# A nanobody against a single-stranded DNA-binding protein

Our target was a single-stranded DNA-binding protein from Erysipelotrichaceae, a type of protein that coats exposed DNA during replication and repair. The site spanned a helix, neighbouring strands and loops.

Here is the target sequence: MLNVFCLAGRLAEDPVMRETPGGIRMAEVTLEVERPFANAQGLYEKDRITLEVWRGLADTIGSVCRGGSWVTAKGRIASRPYEKDGKVWNNYSFVAERVDVLS

And here is the starting nanobody: EVQLVESGGGLVQPGGSLTLSCAASGSSISNYILAWYRQAPGKKRELVAEINNLLITYYMDSVKGRFTISRDNAKNSVYLQMNSLRAEDTAVYYCAAGDAANPEDEFPHWGQGTLVTVSS

Co-folded model of the target and the binder:
Amino acid sequence: MLNVFCLAGRLAEDPVMRETPGGIRMAEVTLEVERPFANAQGLYEKDRITLEVWRGLADTIGSVCRGGSWVTAKGRIASRPYEKDGKVWNNYSFVAERVDVLS
Amino acid sequence: EVQLVESGGGLVQPGGSLTLSCAASGSSISNYILAWYRQAPGKKRELVAEINNLLITYYMDSVKGRFTISRDNAKNSVYLQMNSLRAEDTAVYYCAAGDAANPEDEFPHWGQGTLVTVSS
């Protein structure tokens, strides 16, 4: 029943706007999320996490966000299984449900 | 299974206003994405406005500032307020719905449509 992710970070690049073959609008939004601890060299590494943003939310984010924008994102982790050579592989998507632009 | 019935279409003069209603039955719309589409004769059906379960909306460019989509989950209904109507808004308007959990899917549920005619 519990399936949630929460992230705060900067867009690594402008949102990538796409449309499915069925005409459904979406955006790929890649966030850089700084780790809360330094590595052995004293540097704070970043995780790059790509979100799927669908329909009206995608349109909004595409119009107001650019690379470097600060956002918070909340959503769910969706399974995207695929079959290759008779074997099922798990793939996962971070589906955004809410994205707030910090200013 | 949800069933959708549109109402409120009619003849209106340019510059006029009209409110379309879509009543849902068979299931609650609480977890649905809801939309209004329109199709003019000889043209492809086009998305006019959309509202999800978190009240995030979308409008096609030509209707922004003139049309407002809203939902009332307690009345199991979705509405389209159309203001400043123009001749090019003449079309059959359809209510459509799909599961908010699967936003990537095309909408499976459609009403029969209601005709809006904008003419002098």

All structures and binding effects came from prediction, and experiments might tell a different story. Numbering runs sequentially along each chain, without an antibody scheme. Each variant was made from, and compared with, the best design so far, which I'll call the parent.

## CDR3 beside the target's Arg76

Let's begin in the binder's CDR3 loop with A101D, which was predicted to improve binding. Alanine and aspartate both made a backbone hydrogen bond to target Arg76, so that contact did not explain the gain. A negative side chain beside a positive one was a plausible reason. This variant became the parent.

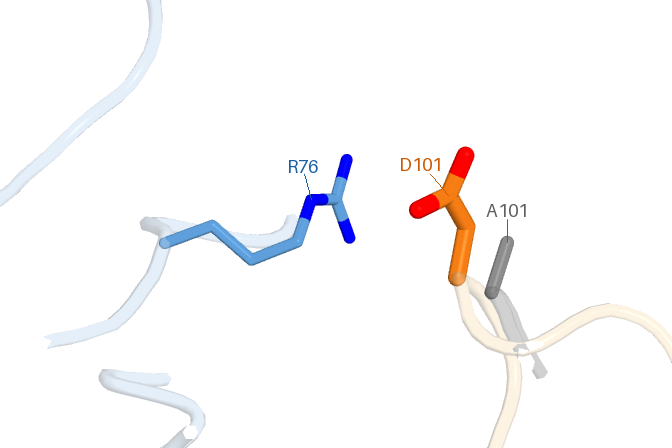
Here is A101D beside target Arg76, with the old side chain in gray, the new one in orange and the target in blue. Here and below, any dashes link polar atoms that lie close in one sampled model; the text follows the consensus of the predictions, so the two can differ.

## CDR2 and CDR3 along the helix and strands

With I56T+G98V, predicted binding was stronger. In CDR2, binder Ile56 had rested against target Leu57, whereas threonine hydrogen-bonded to the backbone of target Glu97. In CDR3, the new Val98 leaned on target Arg55, where glycine had made no lasting contact.

Nearby, binder Asn52 gained a bond to the backbone of target Glu97. Binder Glu50 traded its salt bridge with target Arg55 for a bond to the backbone of target Gly56, and binder Tyr58 shifted from target Arg25 to Gly56. Neither edit could take the credit alone, and both were carried forward.

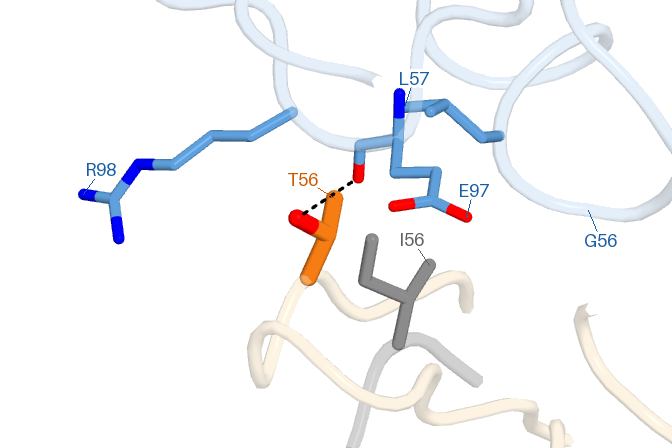
I56T is shown with target Gly56, Leu57, Glu97 and Arg98.

N52H was predicted to impair binding severely. Binder Asn52 had bonded to the backbone of target Glu97, but histidine only grazed the target from Trp54 to Leu57. Binder Thr56 lost its own bond to Glu97 too, suggesting that the ring displaced this part of the loop.

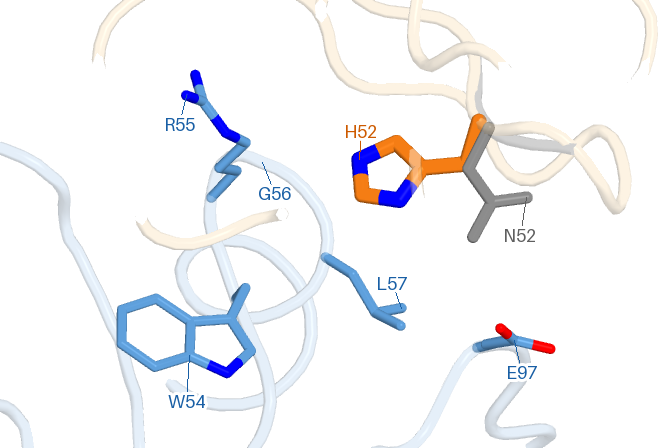
N52H appears beside target Trp54 through Leu57 and Glu97.

Predicted binding was far weaker with Y58G+N102T. In the parent, binder Tyr58 lay against Gly56 and Asp59 of the target helix, while binder Asn102 just brushed target Arg76. The variant could not be placed reliably. Losing the aromatic ring seems the likelier cause, though the edits were not separated.

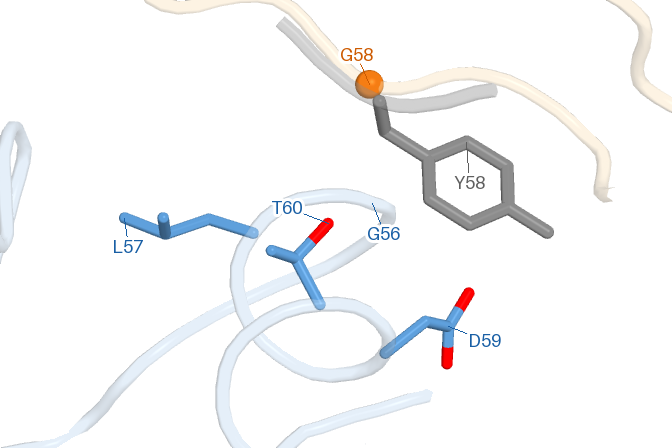
Y58G is drawn with target Gly56, Leu57, Asp59 and Thr60.

Y58I+P103F also left predicted binding much weaker. Besides the tyrosine on the helix, it replaced binder Pro103, which sat against target Trp54 and bonded through its backbone to target Arg55. No dependable arrangement emerged. Proline restricts the backbone, so it may have held CDR3 in a useful shape.

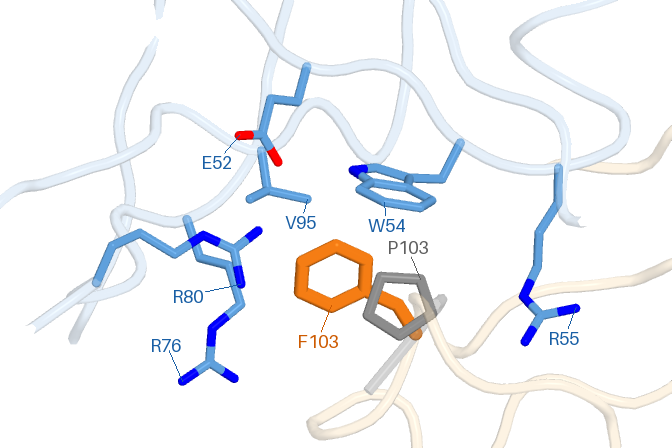
P103F is shown among target residues including Trp54, Arg55 and Arg76.

For D101R+N102R, the prediction was much weaker binding. In this parent, binder Asp101 made both a backbone hydrogen bond and a salt bridge with target Arg76. The new Arg101 scarcely reached that residue, Arg102 found no stable partner, and binder Ala100 lost its backbone bond to it. Repulsion between positive charges probably contributed.

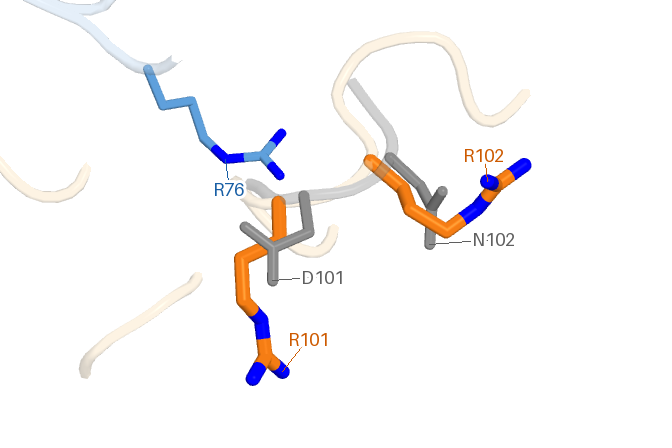
D101R+N102R is drawn beside target Arg76.

T56I+D101A, which restored two starting residues, was predicted to impair binding greatly. Binder position 56 exchanged its bond to the backbone of target Glu97 for contact with target Arg98. Binder Ala101 kept the backbone bond to target Arg76 but could not form the salt bridge. Each edit thus removed a polar interaction, and either loss could have mattered.

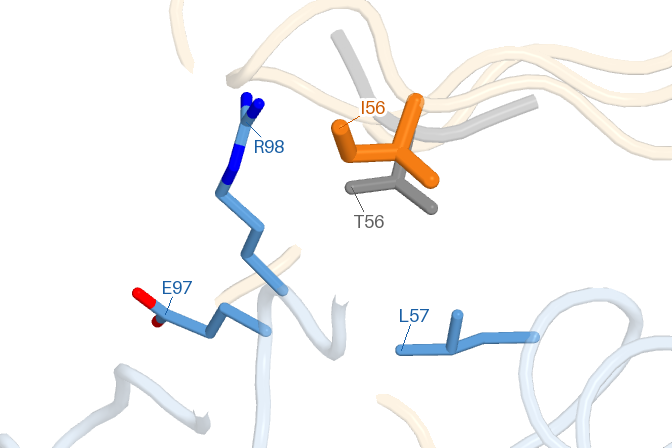
T56I appears with target Leu57, Glu97 and Arg98.

P103Y+D105A made predicted binding far weaker. Binder Pro103 and Asp105 had both offered backbone hydrogen bonds to target Arg55, with the proline also touching target Trp54. The variant's placement was uncertain. Side chains influence a loop's shape, so even backbone contacts may have depended on them.

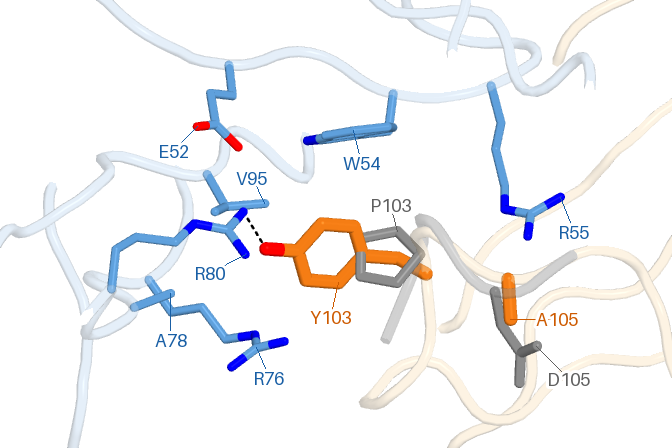
P103Y+D105A is shown with target residues including Trp54, Arg55 and Arg80.

## CDR2 around the target's Gly56 and Glu97

With E50D, predicted binding was weaker. Like the binder's glutamate before it, aspartate hydrogen-bonded to the backbone of target Gly56, so the contacts offered no clear explanation. Perhaps a side chain shorter by one carbon made that bond with poorer geometry.

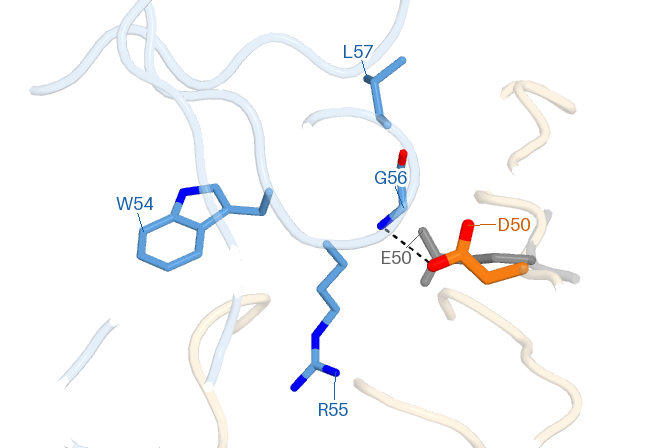
E50D is drawn beside target Trp54, Arg55, Gly56 and Leu57.

L54D+Y58N was predicted to impair binding sharply. Binder Leu54 had rested on target Lys74 and Glu97, and binder Tyr58 on the helix. The variant gave no trustworthy complex. An acid near target Glu97 might have been repelled, and asparagine might have covered the helix poorly.

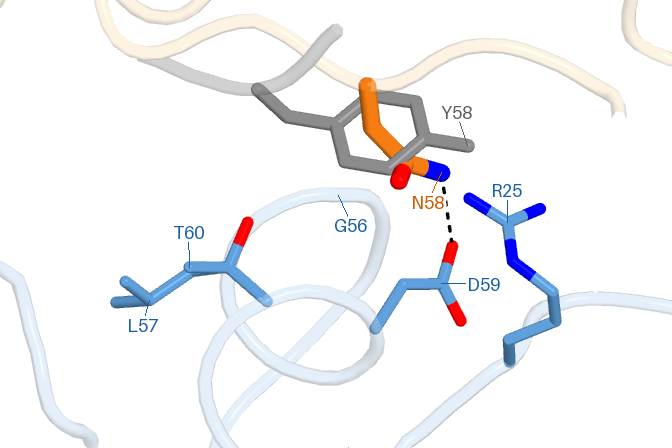
Y58N appears with target Arg25, Gly56, Leu57, Asp59 and Thr60.

Much weaker predicted binding followed from E50Y. Binder Glu50 had bonded to the backbone of target Gly56, but with tyrosine the nanobody had no reliable position. A carboxylate suits the exposed backbone at the start of a helix, and a bulky ring probably could not stand in for it.

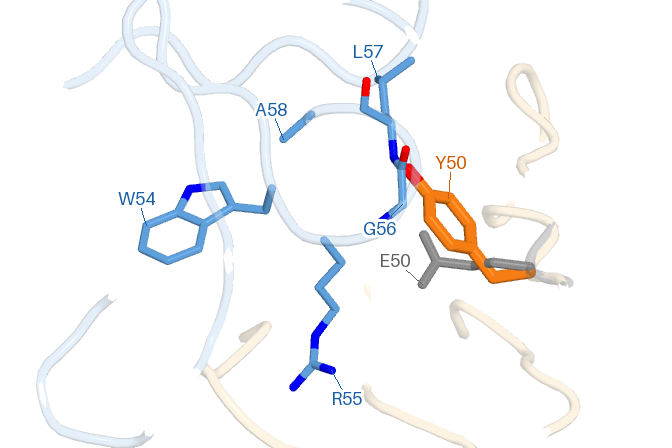
The E50Y variant is laid onto the parent's pose, beside target Trp54 through Ala58.

With L54Y+E104L, predicted binding was again far weaker. These edits replaced the binder leucine beside target Lys74 and Glu97, and the binder glutamate lying against target Trp54. The resulting complex was too uncertain to interpret, and with both loops altered, I cannot assign the loss to either.

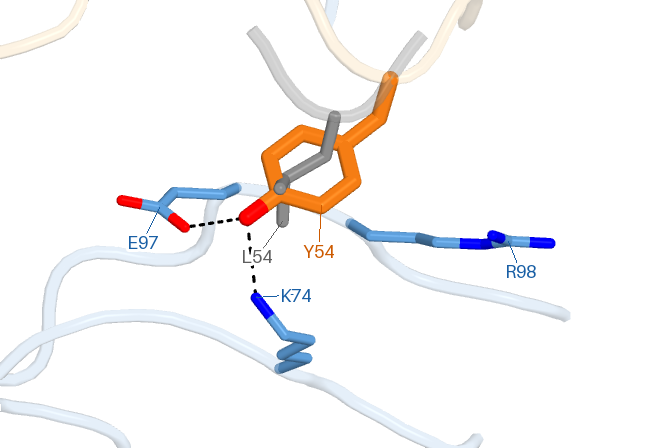
L54Y is shown with target Lys74, Glu97 and Arg98.

N52Q was predicted to impair binding heavily. The binder's amide now bonded to the backbone of target Trp54 instead of Glu97, and binder Leu54 lost contact with Glu97. Together with the histidine result, this suggested that position 52 needed a short reach to meet its partner.

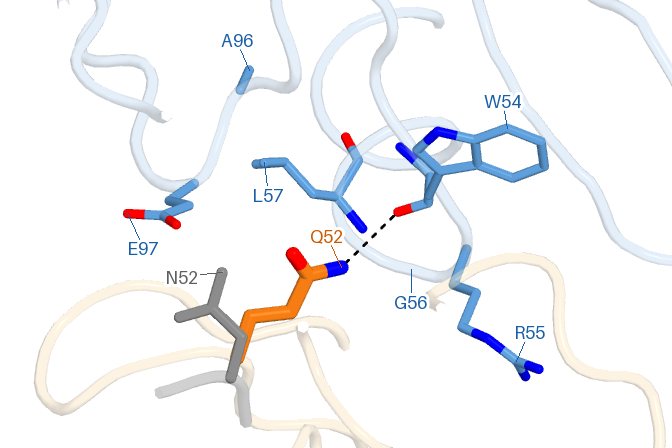
N52Q is drawn among target residues including Trp54 and Glu97.

E50Q+V98H gave much weaker predicted binding. It removed the charge from binder Glu50, the partner of target Gly56, and put a larger, polar ring where binder Val98 had met target Arg55. No convincing placement was found, and either edit could have been responsible.

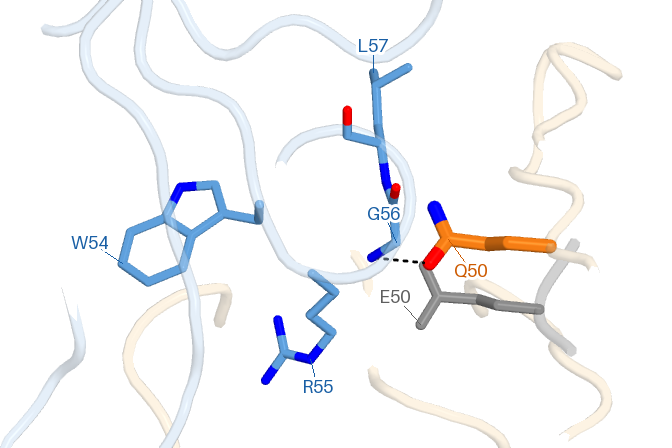
E50Q appears beside target Trp54, Arg55, Gly56 and Leu57.

N52S+L54G was predicted to improve binding. Binder Ser52 kept asparagine's bond to the backbone of target Glu97. Binder Gly54 gave up leucine's contacts with target Lys74 and Glu97 and joined Glu97 backbone to backbone.

The rest of CDR2 adjusted: Asn53 settled against target Glu97, Thr56 moved its bond from the backbone of target Glu97 to that of Val99, and the backbone of Thr57 bonded to target Thr60. Smaller side chains may have let the loop lie closer to the strand. Both edits passed into the new parent, their separate contributions unknown.

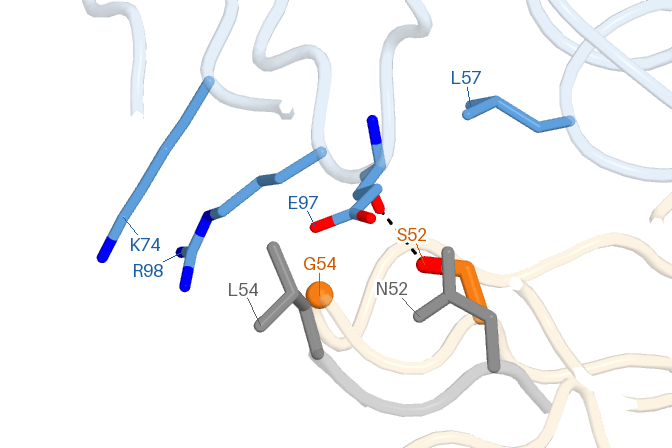
N52S+L54G is shown with target Leu57, Lys74, Glu97 and Arg98.

## The target strand from Glu97 to Val99

Predicted binding became far weaker with T56V+E106D. Binder Thr56 had touched target Leu57 while bonding to the backbone of target Val99, and binder Glu106 had rested on target Gly22. The variant could not be positioned with confidence. Valine resembles threonine but lacks its hydroxyl, a plausible cause, although the shorter acid may also have mattered.

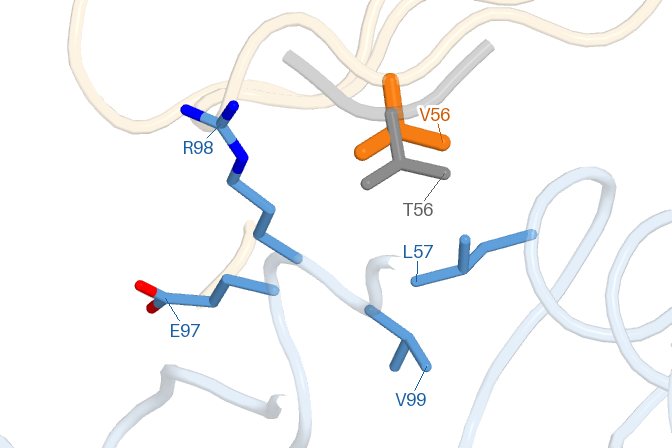
T56V is drawn with target Leu57, Glu97, Arg98 and Val99.

T56E was predicted to impair binding greatly. The binder's glutamate touched target Leu57, Arg98 and Val99 and even formed a salt bridge with Arg98. However, it sat near the like charge of target Asp100, threonine's bond to Val99 was gone, and binder Gly54 lost its backbone pairing with target Glu97. The salt bridge apparently could not repay those costs.

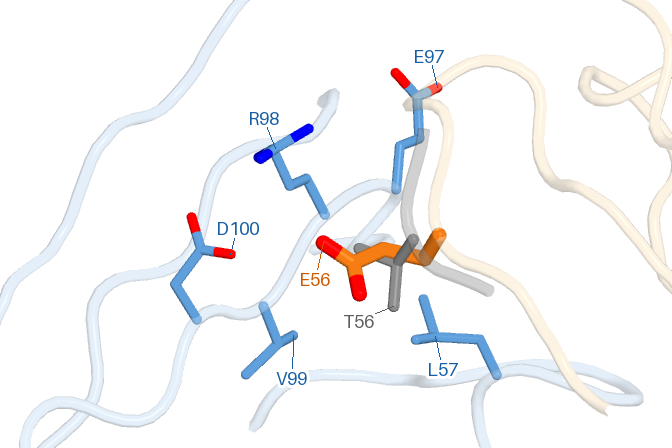
T56E appears with target Leu57 and Glu97 through Asp100.

With S52Y+N53K, predicted binding was much weaker. Binder Tyr52 left target Glu97, bonding instead to the backbone of target Trp54 and Leu57 and resting on the latter. Binder Lys53 formed a salt bridge with Glu97, which asparagine had simply touched, and binder Glu106 gained contact with target Ile24. Yet binder Gly54, Thr56 and Thr57 all lost their hydrogen bonds to the target, a network that seemingly outweighed the new contacts.

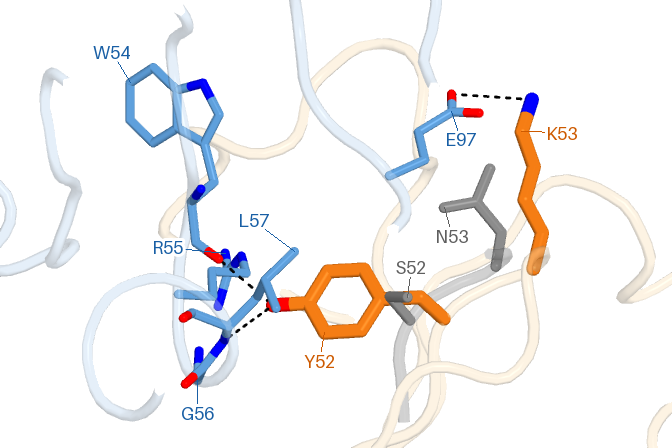
S52Y+N53K is shown beside target Trp54 through Leu57 and Glu97.

T56I+D101A, repeated on this parent, was predicted to impair binding severely. Binder Ile56 still touched target Leu57 but made no bond to Val99, and binder Ala101 kept only the backbone bond to target Arg76. Binder Ser52, Asn53 and Gly54 also lost their contacts with target Glu97, suggesting that the CDR2 contacts depended on one another.

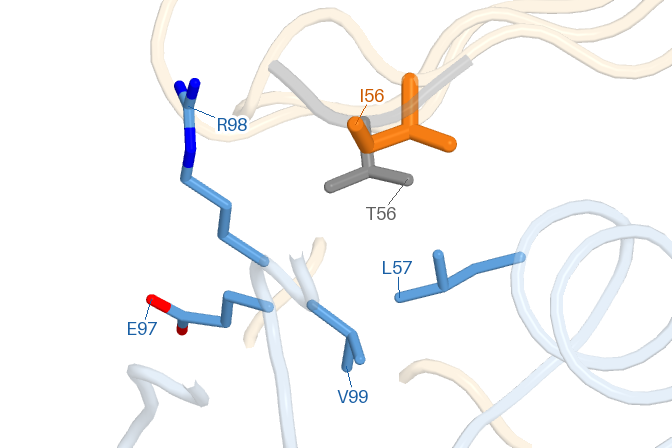
T56I is drawn with target Leu57, Glu97, Arg98 and Val99.

## The whole interface

The best design carried N52S+L54G+I56T+G98V+A101D. Its interface was modelled with confidence, and its predicted binding was far stronger than the starting nanobody's.

Here is its sequence: EVQLVESGGGLVQPGGSLTLSCAASGSSISNYILAWYRQAPGKKRELVAEISNGLTTYYMDSVKGRFTISRDNAKNSVYLQMNSLRAEDTAVYYCAAVDADNPEDEFPHWGQGTLVTVSS

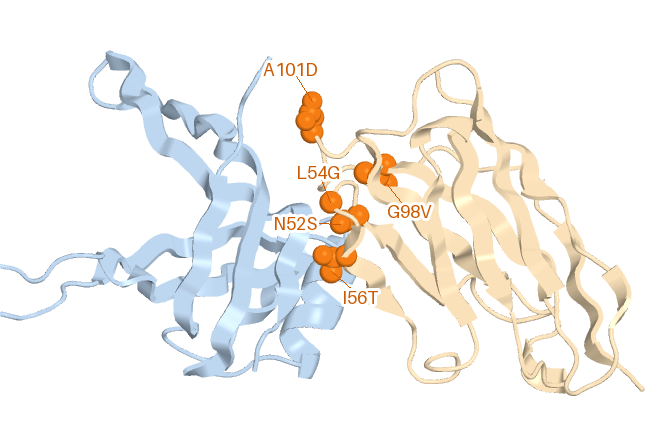
The whole final complex is shown with the target in pale blue, the binder in pale orange and the side chains that differ from the start as orange spheres.

So what did this target want? Along its strand at Glu97 and Val99, the predictions favored a CDR2 of small residues that hydrogen-bonded to the target backbone: Ser52 together with Gly54, and Thr56 with its hydroxyl. At the target helix, they favored the binder's long, acidic Glu50 and aromatic Tyr58, although that tyrosine was only ever changed alongside another residue.

In CDR3, they favored an acid at position 101 facing target Arg76. The best design also set a compact hydrophobic Val98 against target Arg55 and kept Pro103, Glu104 and Asp105 around target Trp54 and Arg55, choices that rested on paired edits.

The predictions argued against larger side chains at binder position 52, a ring or shorter acid at 50, loss of the hydroxyl at 56, and positive charges facing target Arg76. They also favored keeping CDR2's hydrogen bonds to the target backbone over trading them for a new salt bridge.